# Swapping side chains on a minibinder for a Helicobacter pylori protein

Our target was the GmrSD restriction endonucleases C-terminal domain-containing protein from Helicobacter pylori.

The target sequence: MGLADLKKLIPGKQFSQEKEHIIPINLLELDNEIEIQKLGFEDKKDLRAYIYTYGNLISLEKPLNSKGKDKDLYGKDEIYKSSEIPFNRCFDTKNFNKKALVKRNEEMEKWLINTFFKDFAAH

The starting minibinder: SALEELERLRAALKKKAAEVKRAIANGASKEEIERLKREGLQILRKIRKLLKYVPPEDAERIVRELA

Backbone model:
């Protein structure tokens, strides 16, 4: 279980979760430079530098992960809104882009370090 | 190689986490604990920057273990 999963647990309920790419990986495989640029990346090389970082991941129930795998951000927004995890339902999916991904990397790094070192009783 | 460096950094991050846990148990100061956390953050950021230099399957494995 990854550290980010603790942030999304629903009290009293346990279910299988998988890591889902918010910006779909298939953008690297398709001839879609216009879509890449609309998301704020210069080109495929720029997208490749970020798409596999943890800022592009969200924890999602396994059935929903299967449904949303290659959908665009509008399709993923519909999937995330049906999640039992409150943070997923509130995620600003349709507006997710390079700037948001970079910010999420920084926020998740801070969260990971603090959560990874949880049990700091005096602090 | 980038993958070898990533694995080294992942091990270093685990060691840093254990070091922080031990420092807390031994009553280390806030300043010492915060210094160790900053070192952990630097390691994590180095890991993130190397992900683009490794095969996607290795990047996925490492990231899933962190997040």
């Amino acid at each position: 279980m990854g550290l980010a999963d603790l942030k999304k647990l629903i009290p009293g309920k346990q279910f299988s979760q998988e890591k889902e790419h918010i910006i779909p990986i298939n953008l690297l495989e398709l001839d879609n430079e216009i879509e890449i640029q609309k998301l704020g990346f210069e080109d495929k090389k720029d997208l490749r530098a970020y798409i596999y970082t943890y800022g592009n991941l969200i924890s999602l129930e396994k059935p929903l992960n299967s449904k949303g795998k290659d959908k665009d951000l509008y399709g993923k927004d519909e999937i995330y809104k049906s999640s039992e995890i409150p943070f997923n339902r509130c995620f600003d999916t349709k507006n997710f882009n390079k700037k948001a991904l970079v910010k999420r990397n920084e926020e998740m790094e801070k969260w990971l370090i603090n959560t990874f070192f949880k049990d700091f009783a005096a602090h | 190689s980038a993958l070898e460096e990533l694995e080294r950094l992942r091990a270093a991050l685990k060691k840093k986490a254990a070091e922080v846990k031990r420092a807390i148990a031994n009553g280390a100061s806030k300043e010492e604990i915060e210094r160790l956390k900053r070192e952990g953050l630097q390691i994590l950021r180095k890991i993130r920057k190397l992900l683009k230099y490794v095969p996607p399957e290795d990047a996925e494995r490492i990231v899933r273990e962190l997040a």

Every structure and outcome here came from computation, not from measurement.

## Design 1: I to K at position 24

With I to K at binder position 24, predicted affinity came out far behind that of the starting design. I24, on the first helix, had rested against the target's F120, and with lysine there the binder could not be placed reliably. A charged side chain was probably a poor partner for that aromatic ring. The starting design remained the current lead.

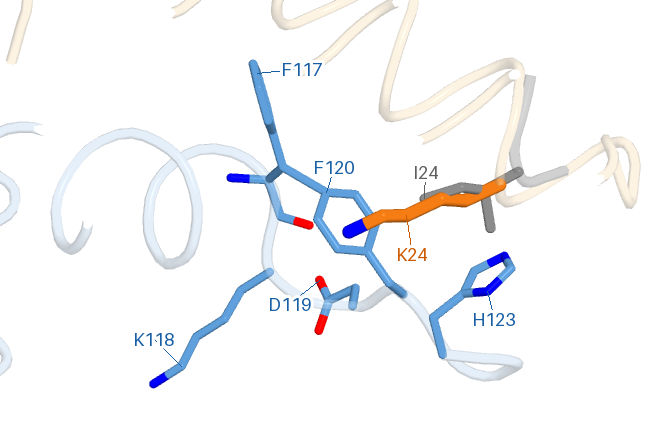
I to K at position 24, overlaid on the earlier pose, with the old side chain gray, the new one orange and target residues including F117 and F120 blue. In every panel, a dashed line is a polar contact in that particular model; the description keeps to bonds found in a majority of the models.

## Design 2: K to E at position 16

Applied to the current lead, K to E at position 16 was predicted to disfavor binding strongly. K16 had only grazed the target's F117, yet reversing its charge left no dependable model of the complex. So faint a contact did not explain the loss, and the swap was dropped.

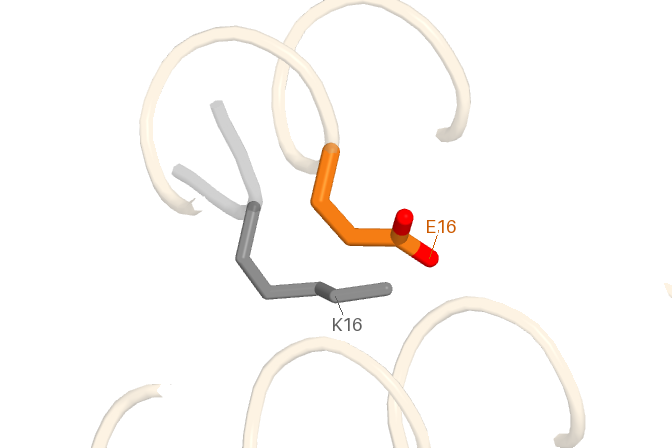
K to E at position 16, with no target residue near enough to draw.

## Design 3: A to L at position 28

A to L at position 28 gave a much worse predicted binder. A28 sat in a loop with no lasting contact with the target, while the leucine variant had no clear binding position. The contacts offered no explanation here either, and alanine stayed.

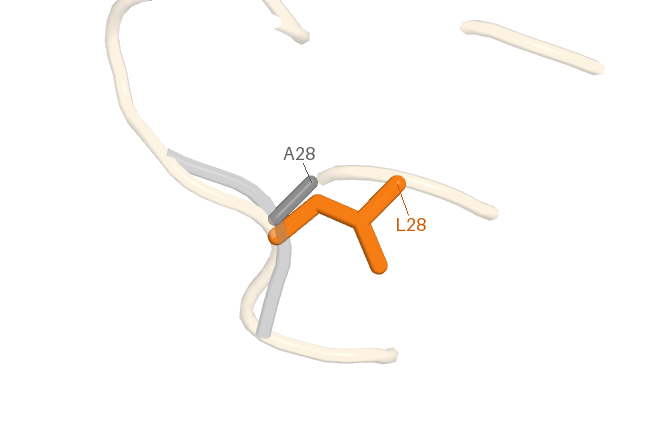
A to L at position 28, overlaid on the earlier pose, with no target residue near enough to draw.

## Design 4: V to F at position 20

According to the structural model, V to F at position 20 sharply decreased binding. V20 had leaned from the first helix onto the target's F117, and after the swap the binder's placement became uncertain. There may have been too little room for another ring. The current lead kept its valine.

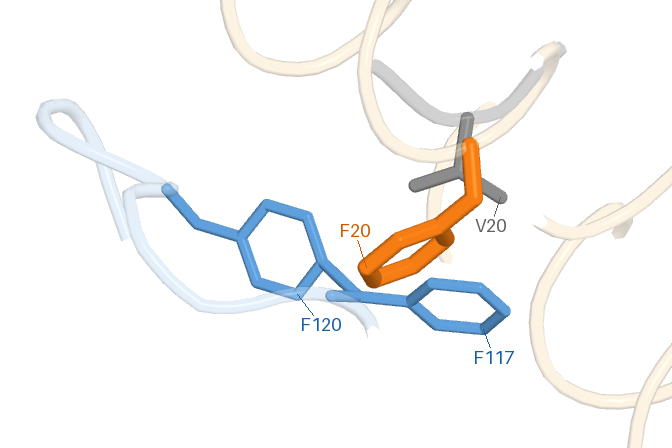
V to F at position 20, overlaid on the earlier pose beside target F117 and F120.

## Design 5: V to I at position 63

With V to I at position 63, computed affinity fell far behind the current lead's. V63, on the third helix, had nestled against the target's Y54 and L57. Isoleucine added just one carbon, yet no convincing complex emerged, which suggested little tolerance for extra hydrophobic bulk here. The swap was set aside.

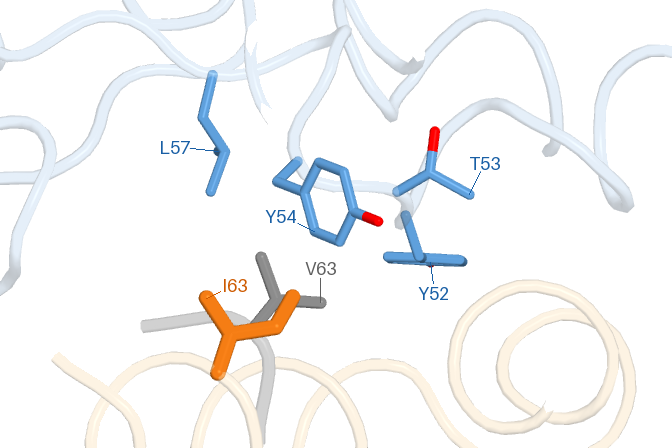
V to I at position 63, overlaid on the earlier pose beside target Y52, T53, Y54 and L57.

## Design 6: A to I at position 17

Made on the current lead, A to I at position 17 heavily disfavored predicted binding. The methyl group of A17, on the first helix, had touched the target's F116 and F117, whereas the variant could not be positioned with confidence. A larger, branched side chain may have held the helix away from those rings. Alanine was retained.

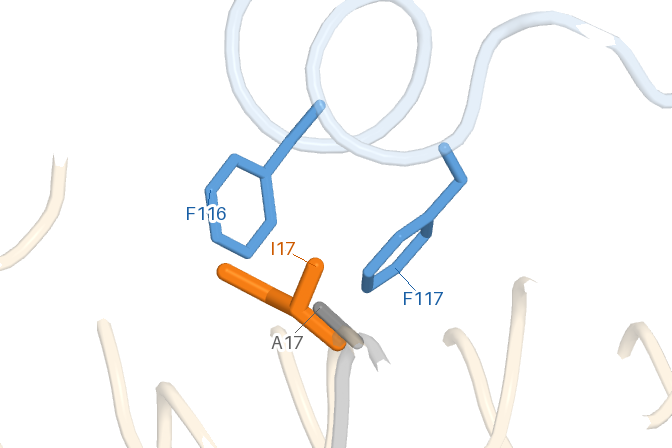
A to I at position 17, overlaid on the earlier pose beside target F116 and F117.

## Design 7: L to M at position 66

L to M at position 66 made a far worse binder in the prediction. L66, at the end of the third helix, had lain against the target's Y54, and methionine left the bound arrangement in doubt. Both side chains were hydrophobic, so leucine's branched, less flexible shape may have mattered. The starting design was still the current lead.

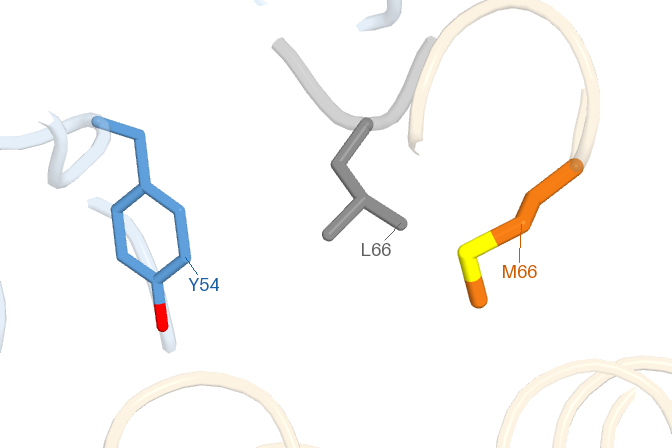
L to M at position 66, overlaid on the earlier pose beside target Y54.

## Design 8: V to T at position 63

According to the model, V to T at position 63 greatly increased binding. Where valine had met the target's Y54 and L57, threonine met its T53, and the binder's neighboring R64 gained a hydrogen bond to the backbone of target K19.

Recall that isoleucine had enlarged this side chain. Threonine kept roughly valine's size and exchanged a methyl for a hydroxyl, which may have let the third helix settle more comfortably against this partly polar target loop. This design became the current lead.

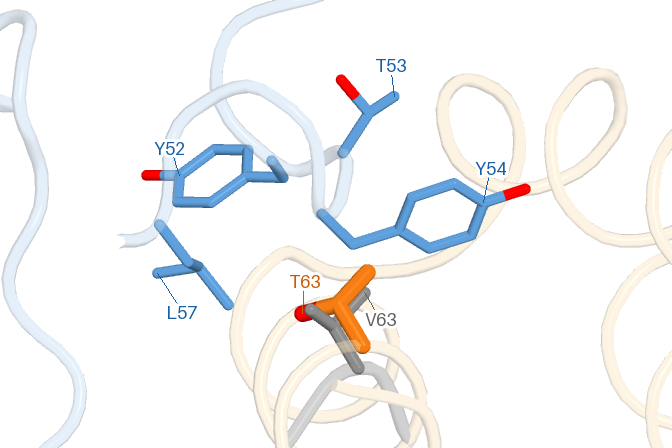
V to T at position 63, with target Y52, T53, Y54 and L57.

## Design 9: I to K at position 24, alongside T63

With I to K at position 24, now in the presence of T63, predicted affinity came out about even with the current lead's. In that lead, I24 had no persistent target contact. Lysine just brushed the target's K118, while the binder's K37 lost its contact with target F117.

The same swap had been costly in the first design, where I24 lay against target F120, so its price seemed to depend on what the isoleucine was doing. It was not carried forward.

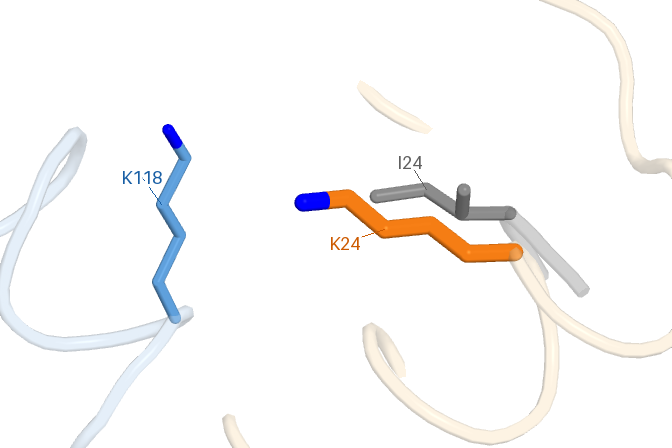
I to K at position 24, with target K118.

## Design 10: R to M at position 10 and V to S at position 20

Applied together to the current lead, R to M at position 10 and V to S at position 20 were predicted to favor binding. Position 10, on the first helix, made no stable target contact before or after. S20 reached both F116 and F117 of the target, where valine had reached only F117, although the binder's R48 lost contact with target T53.

The smaller serine may have let the helix approach the rings more closely, but neither swap was tested alone, so the credit belonged to the pair. Both joined T63 in the current lead.

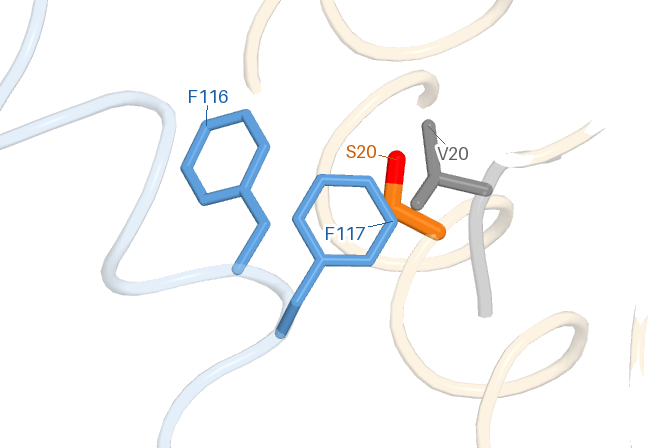
V to S at position 20, with target F116 and F117.

## Design 11: R to I at position 64 and A to E at position 67

R to I at position 64 with A to E at position 67 produced a much worse modelled binder. R64 had hydrogen-bonded to the backbone of target K19, and the terminal A67 had bonded to that lysine through its own backbone. The variant yielded no trustworthy complex. Isoleucine could not offer a side-chain hydrogen bond, and glutamate brought charge near a hydrophobic patch, so either might have been responsible. Neither was kept.

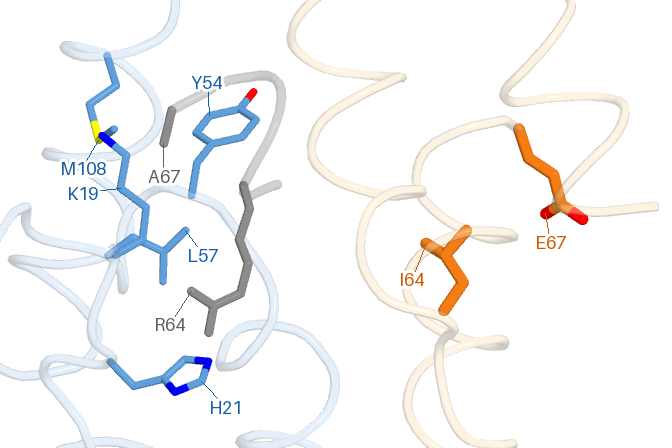
R to I at position 64 and A to E at position 67, overlaid on the earlier pose beside target K19, H21, Y54, L57 and M108.

## Design 12: L to N at position 36 and K to L at position 52

In the structural model, L to N at position 36 with K to L at position 52 greatly decreased binding. On the second helix, L36 had rested on the target's F117 and K52 on its A49; afterward, the binder had no well-defined placement. Polar asparagine was plausibly a poor match for the ring, but the two effects could not be separated. Both swaps were discarded.

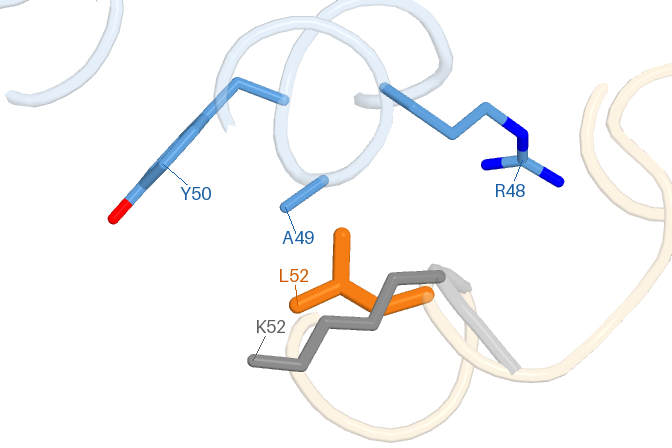
K to L at position 52, overlaid on the earlier pose beside target R48, A49 and Y50.

## Design 13: L to Y at position 36 and A to L at position 67

With L to Y at position 36 and A to L at position 67, expected affinity came out roughly level with the current lead's. Y36 kept the contact with target F117, which the binder's L13 now touched too. L67 spread across the target's K19, Y54, L57, M108 and L112, but lacked alanine's backbone hydrogen bond to K19. The added packing may have merely offset that loss. The current lead was unchanged.

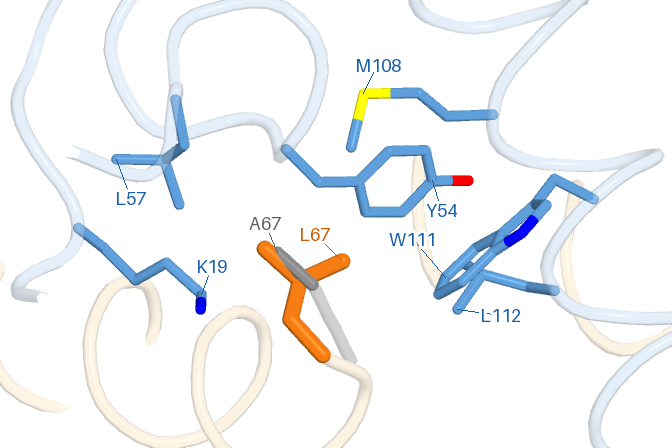
A to L at position 67, with target K19, Y54, L57, M108, W111 and L112.

## Design 14: K to V at position 21 and R to K at position 45

Introduced into the current lead, K to V at position 21 and R to K at position 45 strongly disfavored computed binding. K21, on the first helix, had only skimmed the target's F116, while R45, on the second, had formed a salt bridge with its E109. The variant gave no reliable bound structure. Lysine preserved the charge but perhaps lacked arginine's reach, and valine may have weakened the first helix. Neither could be blamed alone, and both were dropped.

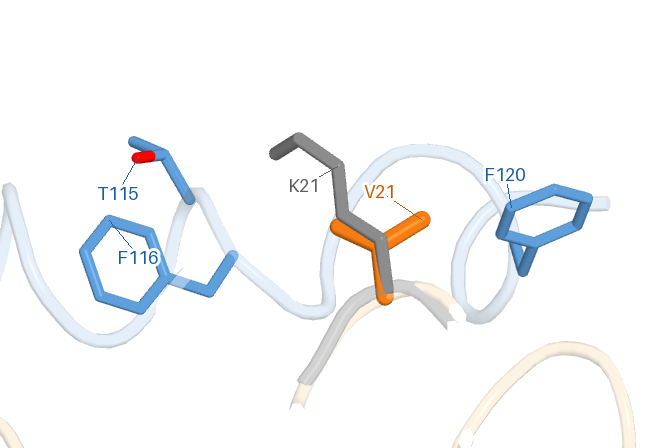
K to V at position 21, overlaid on the earlier pose beside target T115, F116 and F120.

## Design 15: S to Y at position 20

S to Y at position 20 gave a far poorer predicted binder. Serine had tucked against the target's F116 and F117, and with tyrosine it was no longer clear where the binder sat. This echoed phenylalanine at the same position and strengthened the inference that a large ring did not fit. Serine stayed.

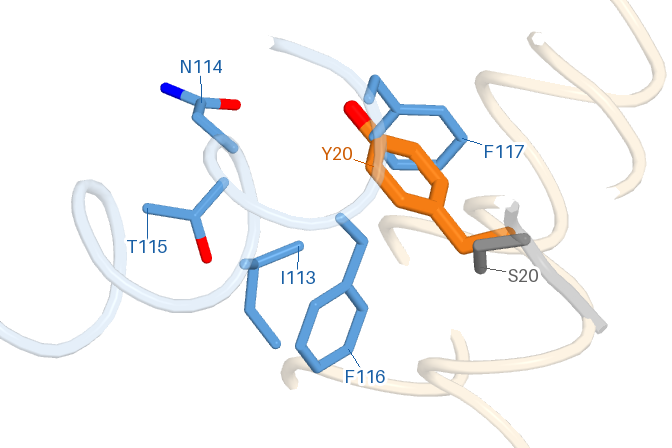
S to Y at position 20, overlaid on the earlier pose beside target residues including I113, F116 and F117.

## Design 16: A to G at position 25 and L to M at position 36

According to the model, A to G at position 25 with L to M at position 36 left binding essentially unaffected. Position 25, on the first helix, had no consistent target contact either way, and methionine took over leucine's contact with target F117, apparently as an adequate hydrophobic substitute. Neither swap was adopted.

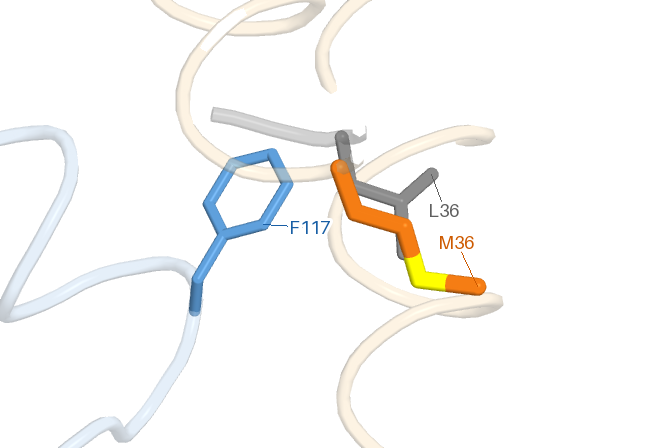
L to M at position 36, with target F117.

## The overall best design and what the target wanted

The best was design 10, which carried R to M at position 10, V to S at position 20 and V to T at position 63. It was predicted to bind far better than the starting design, with a confidently modelled interface.

Its sequence: SALEELERLMAALKKKAAESKRAIANGASKEEIERLKREGLQILRKIRKLLKYVPPEDAERITRELA

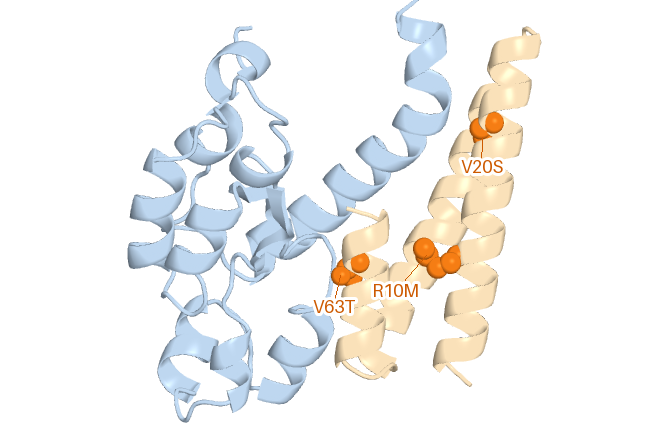
The whole final complex, with the target pale blue, the binder pale orange and the side chains that differ from the start as orange spheres.

So what did the predictions favor? At the center, the best design kept hydrophobic L41 and L44 against the target helix bearing E109 and I113, while the binder's R45 and R48 formed salt bridges to E109. None of these was changed alone, so the case for them rested mainly on their contacts.

Facing the target's F116 and F117, the predictions favored small side chains, alanine at binder position 17 and serine or valine at 20. Position 36 accepted leucine and, within paired swaps, methionine or tyrosine, each offering F117 a nonpolar surface.

Along the target's Y52 to Y54 loop, they favored compact, polar threonine at binder position 63 and leucine at 66. Nearby, the binder's E60 hydrogen-bonded to target H21, and its R64 and A67 to target K19.

The predictions argued against isoleucine at 17 or 63, aromatic rings at 20 and methionine at 66, and, for reasons the contacts did not reveal, glutamate at 16 and leucine at 28. Lysine at 24 was best avoided where that position met target F120. Overall, they favored modest side chains and preserved hydrogen bonds over added bulk.